The binder, a nanobody, covers a surface of a DUF1905 domain-containing protein from Methylophilaceae where strands and loops carry aromatic side chains, alongside helical stretches of small or basic residues.

Target sequence: MIDINFTFIGKCWLWQGKGTWHFITLPQDKSEEIKFFSDNHFGKRRGWGSVRVSANIGGTIWETSIFPSGSLEAYILPIKAEVRKKQKIVAGDDVEVLLQISI

Starting nanobody: QVQLVESGGGLVQAGGSLRLSCAASGFTGTIIQNAWFRRAPGKEREFVAYIFEIPDETEYTDSVKGRFTISRDHAKNTVSLQMNSLRPEDTAVYYCAKIELYDDGPYDYWGQGTRVTVSA

The two are predicted to dock like this:
């Protein structure tokens, strides 16, 4: 079992598509670490895929997944409406996030 | 009831081309990613290509770069994989996969597969 924990500050951005989803981009160095362990632990089948995480913003904790983006060279974290409402997050805000990933 | 259905597989000679299609129905979430995977006889399923909704991007496994192209038709709710310059090692069952985002989080879905056989 590999346990990855870290805190970072990321800018909340609005996805310009169907629906109204908000995301925060993870730091590139942490994204590379997560991808390295995910690929080595789960094999090639997981090389495209999402990674399950526990996210904490301002004490609000929820379970979700992060997704890889090749053009951003990083994972992105979706921020559901309940969390944004509780923590008063809007697009453009810098948000401190604690992530916990158990691989 | 959600459904992903692959089509376009078949038998083709090396050097030939095939176009796979994946039709999606019954989904009510927000589309994040579509992908193609393949499973060759006796091997584990491996990544082939993905197309990400935002930003608009694609990625391919090294062995298919320059030969395969993934594309998405939003109006028809389909994802395609154009496979050119096919080789015997491309022989596999090809699976369509999709990630959709719902209020309680993201989920991945898989089709049943379509067989591609490339003869020498």

All structures and outcomes here are computed, and none has been measured in an experiment. Numbering runs sequentially along each chain, without an antibody scheme. Each trial makes replacements in the working design, the best binder so far, and only a predicted gain carries them forward.

Trial 1. Binder I54, in CDR2, rests against target W13 and W15. What does I to A at position 54 do?

Prediction: The replacement is neutral. Alanine keeps target W15 but loses W13, while binder D108 meets target W48. A large side chain seems dispensable here.

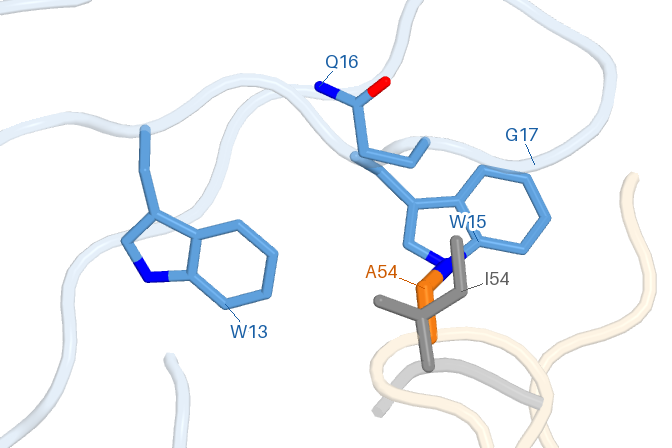
I to A at position 54, with the old side chain gray, the new one orange, and target W13, W15, Q16 and G17 blue. These views use one predicted model apiece and draw its polar contacts as dashes; some don't hold up in repeat predictions, and the text doesn't count them.

Trial 2. In CDR3, binder L101 touches target W21 and P78, and binder P106 touches target S65 and F67. What follows from L to V at position 101 with P to L at position 106?

Prediction: The pair comes out behind. The binder cannot be placed reliably, so there are no contacts to explain the loss or assign it to either replacement.

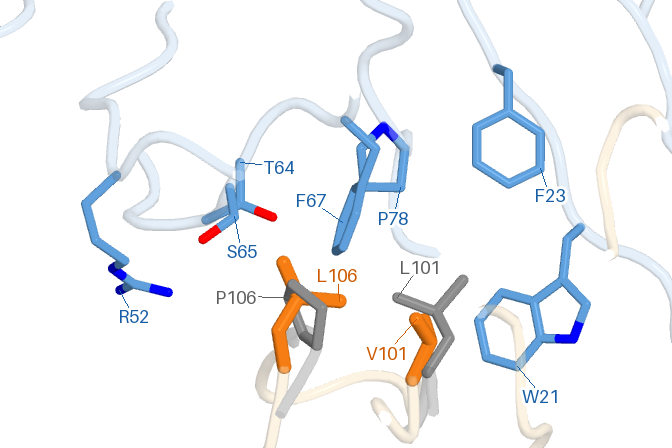
L to V at position 101 and P to L at position 106, with target W21, S65, F67 and P78.

Trial 3. Binder I32, in CDR1, lies against target F67. How does I to F at position 32 fare?

Prediction: It comes out level. The ring finds no lasting partner on the target, suggesting that the old contact contributes little in this design.

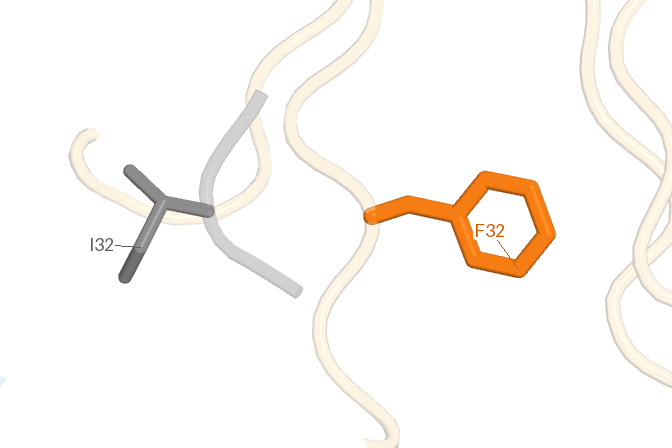
I to F at position 32, with the old binder laid onto the new pose.

Trial 4. Binder I31, also in CDR1, only grazes target W15. What about I to Y at position 31?

Prediction: Binding is expected to stay about the same. Tyrosine makes no consistent target contact, and binder I54 loses target W13. Position 31 is probably peripheral.

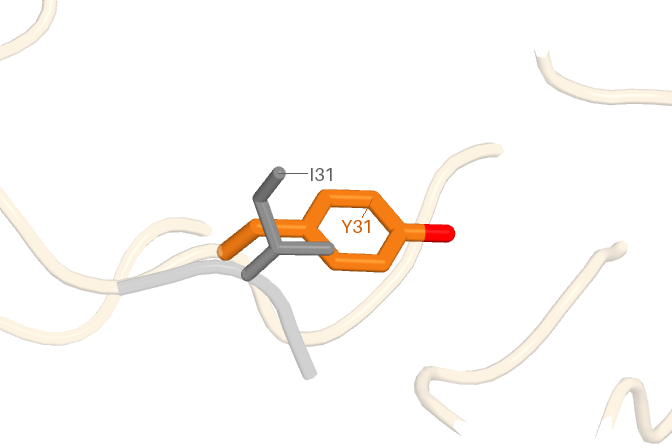
I to Y at position 31.

Trial 5. Binder F52, in CDR2, contacts target S69 and I76, while binder Y102, in CDR3, brushes target W21. What comes of F to I at position 52 with Y to F at position 102?

Prediction: Together they are neutral. Isoleucine meets target P68 instead, phenylalanine still brushes target W21, and binder Q33 gains a hydrogen bond to the backbone of target W48. The contacts gained may offset those lost.

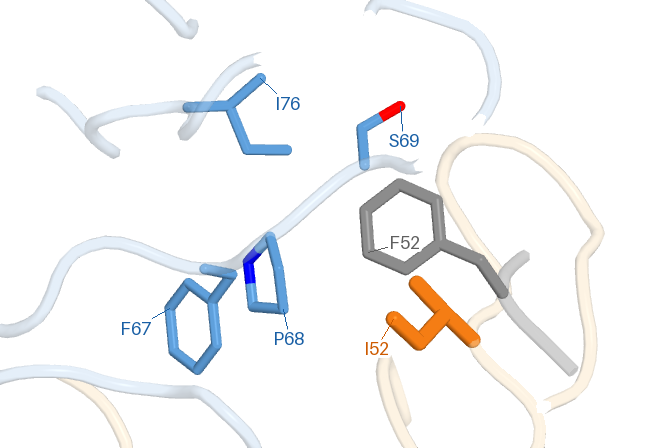
F to I at position 52, with target F67, P68, S69 and I76.

Trial 6. Binder Y50, in CDR2, leans on target W48 and hydrogen-bonds to the backbone of target G70; binder L101 touches target W21 and P78. How does Y to W at position 50 with L to K at position 101 compare?

Prediction: This is expected to be a weaker binder, and its placement is uncertain. Extra bulk at 50 or a charge among nonpolar residues at 101 could be responsible.

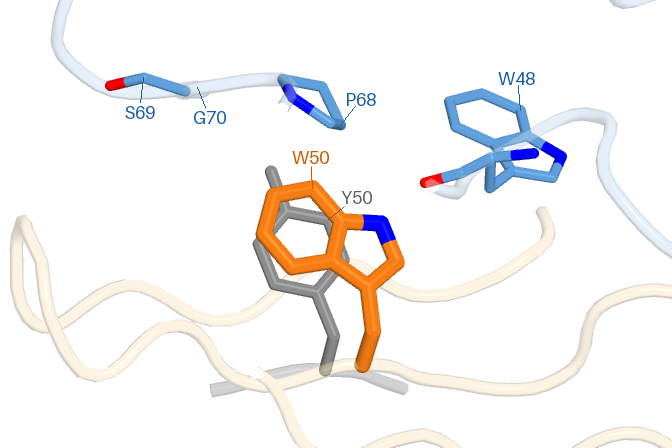
Y to W at position 50, with target W48, P68, S69 and G70.

Trial 7. Binder I99, in CDR3, sits against target W48 and F67, and binder Y102 skims target W21. What happens with I to Y at position 99 and Y to E at position 102?

Prediction: There is no clear change. The new tyrosine contacts target F67 and hydrogen-bonds to target S50, perhaps making up for leaving W48; glutamate stays marginal. Binder F52 gains target F67, and binder E57 no longer lies closely against target S71.

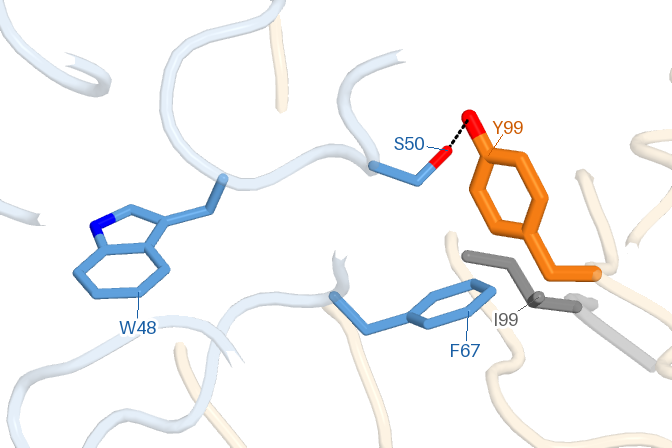
I to Y at position 99, with target W48, S50 and F67.

Trial 8. Starting again from isoleucine against target W48 and F67, what does I to G at position 99 do?

Prediction: The replacement is predicted to be deleterious, and no dependable pose emerges. Glycine probably leaves a gap that isoleucine or tyrosine fills, and may loosen the loop.

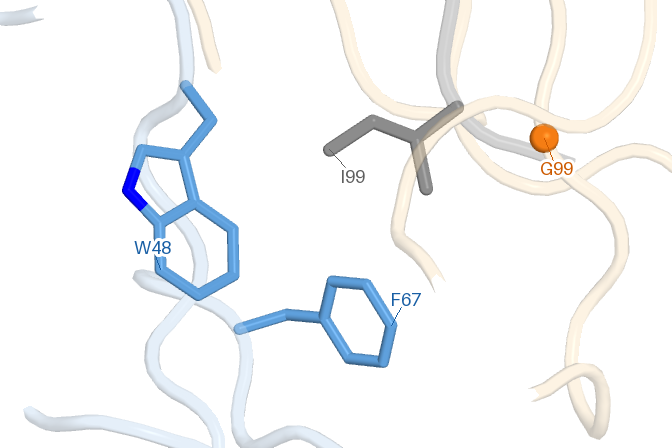
I to G at position 99, with target W48 and F67.

Trial 9. Binder P106 rests on target S65 and F67. Where does P to H at position 106 leave the design?

Prediction: It stays about level. Histidine keeps target F67 and hydrogen-bonds to target R52 and S65. Binder F52, L101 and D103 also reach target P68, F67 and K80, respectively. The new hydrogen bonds may merely replace bonds to water.

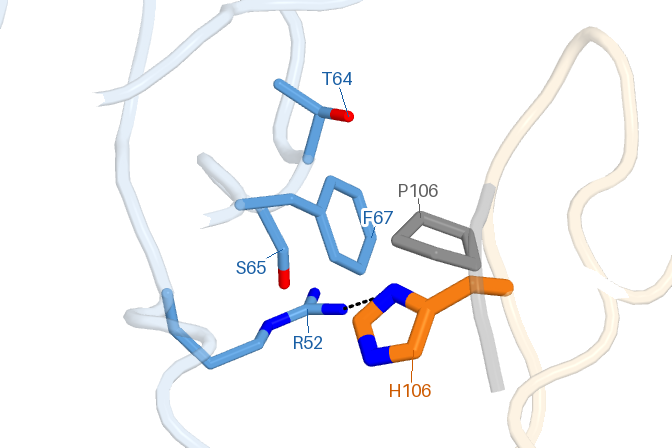
P to H at position 106, with target R52, T64, S65 and F67.

Trial 10. In CDR2, binder F52 touches target S69 and I76, and binder E57 hydrogen-bonds to target G70 and S71. What follows from F to M at position 52 with E to S at position 57?

Prediction: A large predicted gain brings both into the working design. The pose shifts, with methionine settling on target F67 and P68 and serine just grazing target G70. Binder I32 gains target F23, binder F47 gains target G47, and binder Q33 hydrogen-bonds to the target W48 backbone, while binder P106 loses target S65. A flexible methionine and a small serine may seat the whole binder better, though neither can be credited alone.

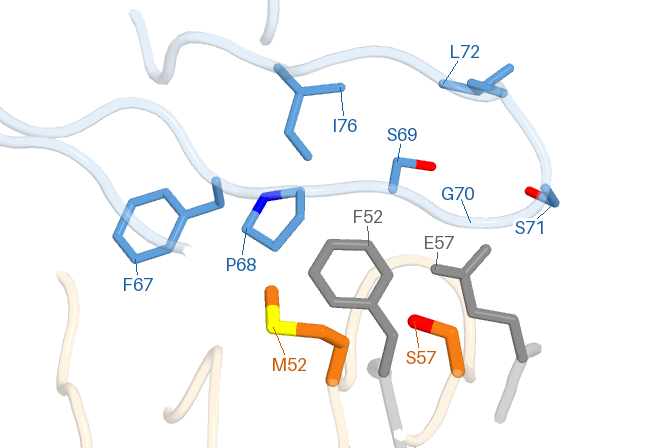
F to M at position 52 and E to S at position 57, with target F67 through L72 and I76.

Trial 11. Binder D108, in CDR3, now forms salt bridges with target R45 and R52. How does D to W at position 108 fare?

Prediction: It is predicted to be neutral. Tryptophan gives up the bridges and lies against target W48. Either that contact compensates or the bridges are worth little.

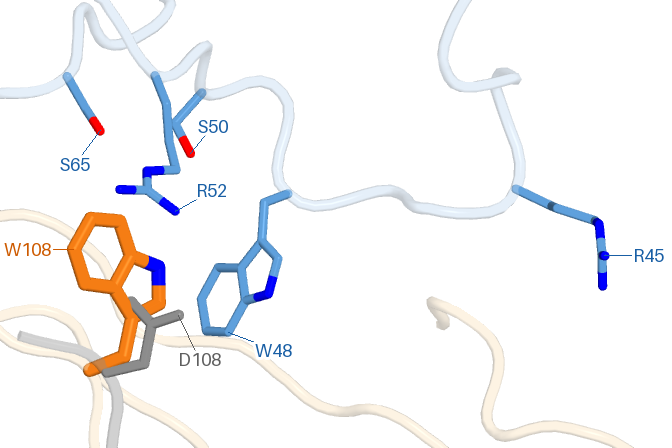
D to W at position 108, with target R45, W48 and R52.

Trial 12. Binder P106 now contacts target T64 and F67. What does P to L at position 106 do by itself?

Prediction: It brings a loss. Leucine adds target S65 and binder F37 gains target G47, but binder L101 loses target F67 and binder D108 its bridge to target R52. Since histidine is tolerated in the earlier design, leucine's branched shape may be what disturbs its neighbors.

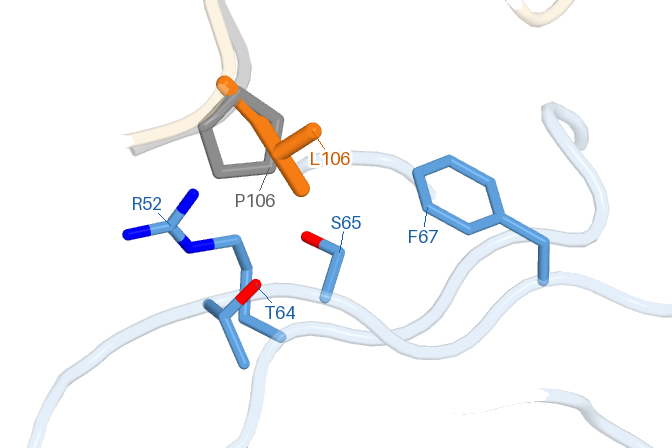
P to L at position 106, with target R52, T64, S65 and F67.

Trial 13. Binder P55, in CDR2, sits against target S69. What about P to I at position 55?

Prediction: The variant comes out behind. Isoleucine adds target L72, but binder I54 loses target I76 and binder D108 its bridges to target R45 and R52. A bulky nonpolar group may fit poorly beside this serine-rich stretch.

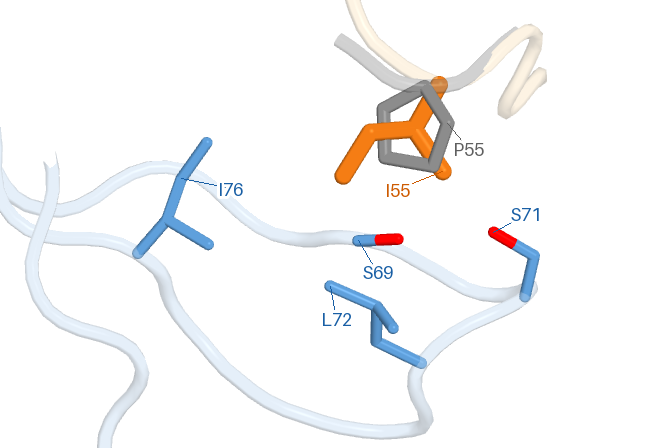
P to I at position 55, with target S69, S71, L72 and I76.

Trial 14. Binder L101 now nestles among target W21, F23, F67 and P78. How does L to Y at position 101 compare?

Prediction: This is expected to be a much weaker binder. No trustworthy pose is found; tyrosine is probably too large for this nonpolar pocket.

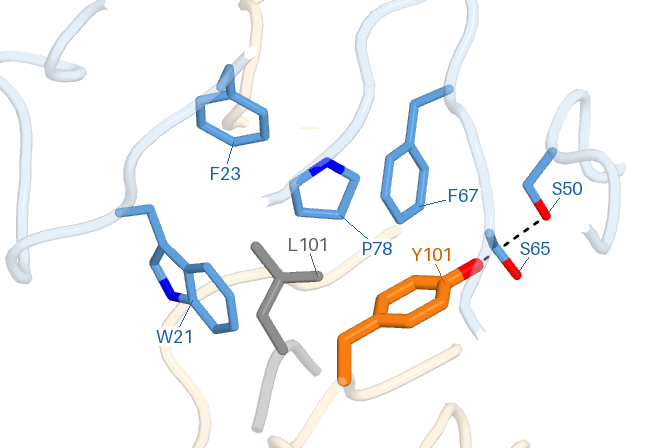
L to Y at position 101, with target W21, F23, F67 and P78.

Trial 15. Binder Y102 makes only glancing contact with target W21. What comes of Y to S at position 102?

Prediction: The replacement is predicted to be beneficial and joins the working design. Serine touches target W21 just as lightly, so the contacts do not explain the gain.

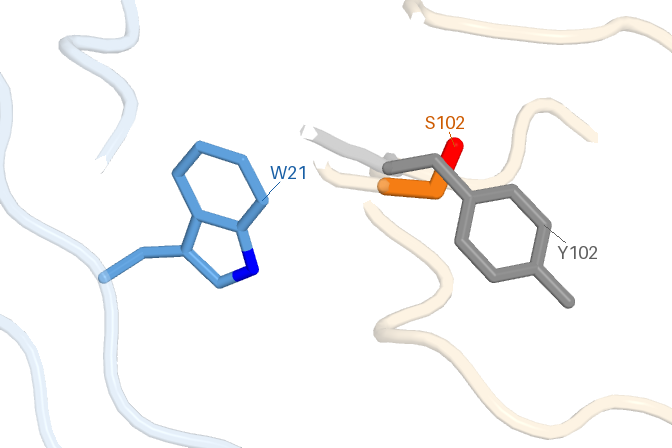
Y to S at position 102, with target W21.

Trial 16. Binder Y50 now lies against target W48 and P68. What does Y to M at position 50 do?

Prediction: The result is a predicted loss. Methionine hardly reaches either partner, suggesting that tyrosine's shape fills this space better. Binder M52 also loses target P68, binder D108 loses its bridge to target R52, and binder R72 approaches the similarly charged target K18.

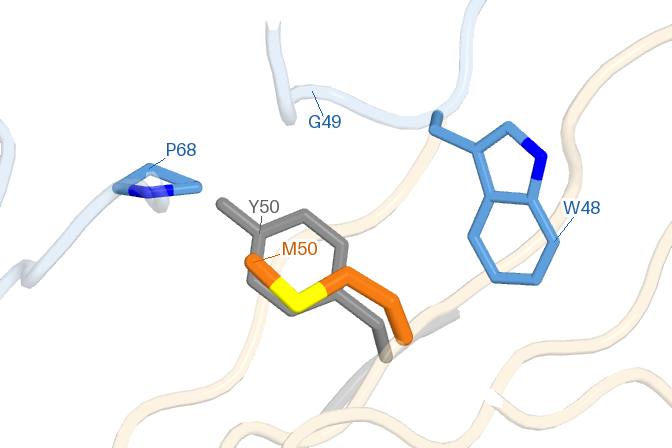
Y to M at position 50, with target W48, G49 and P68.

Trial 17. Binder P55 now touches target S69 and L72. How does P to D at position 55 fare?

Prediction: It comes out ahead and is kept. Aspartate hydrogen-bonds to target S69 and S71 and the backbone of target G70 and S71, although binder D108 loses its bridge to target R52. A short hydrogen-bond acceptor seems to suit this polar stretch in a way isoleucine cannot.

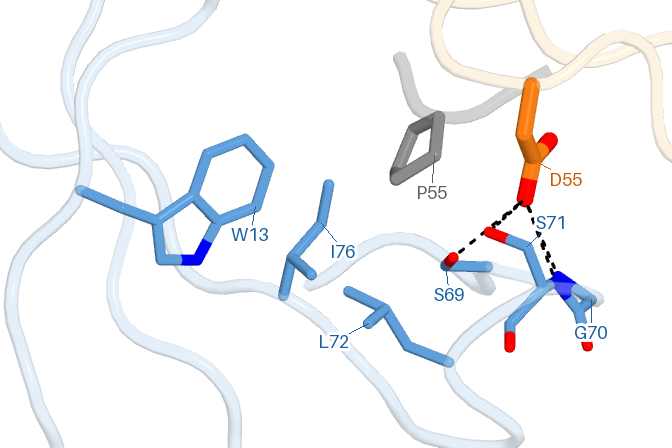
P to D at position 55, with target S69, G70, S71 and L72.

The best design overall carries F to M at position 52, P to D at position 55, E to S at position 57 and Y to S at position 102. It comes out far ahead of the start in the prediction, with a confidently modelled interface.

Final nanobody: QVQLVESGGGLVQAGGSLRLSCAASGFTGTIIQNAWFRRAPGKEREFVAYIMEIDDSTEYTDSVKGRFTISRDHAKNTVSLQMNSLRPEDTAVYYCAKIELSDDGPYDYWGQGTRVTVSA

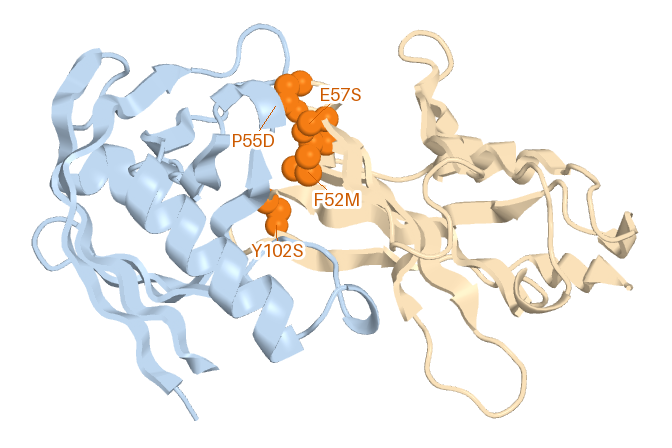
The final complex, with the target pale blue, the binder pale orange and the side chains that differ from the start as orange spheres.

Against this target, the predictions favor close nonpolar cover of the aromatic residues. Binder Q33, A35, F37, Y50, A97, I99 and W110 surround target W48, while binder I32, M52, I99, L101 and P106 cover target F67. They favor tyrosine at binder position 50, a substantial side chain at 99 and leucine at 101. Along target F67 to S71, they favor methionine at binder position 52 together with serine at 57, and aspartate at 55 to accept hydrogen bonds. Serine is preferred at 102 for reasons that remain unclear. The replacements they disfavor are methionine at 50, isoleucine at 55, glycine at 99, leucine at 106 and, most strongly, tyrosine at 101.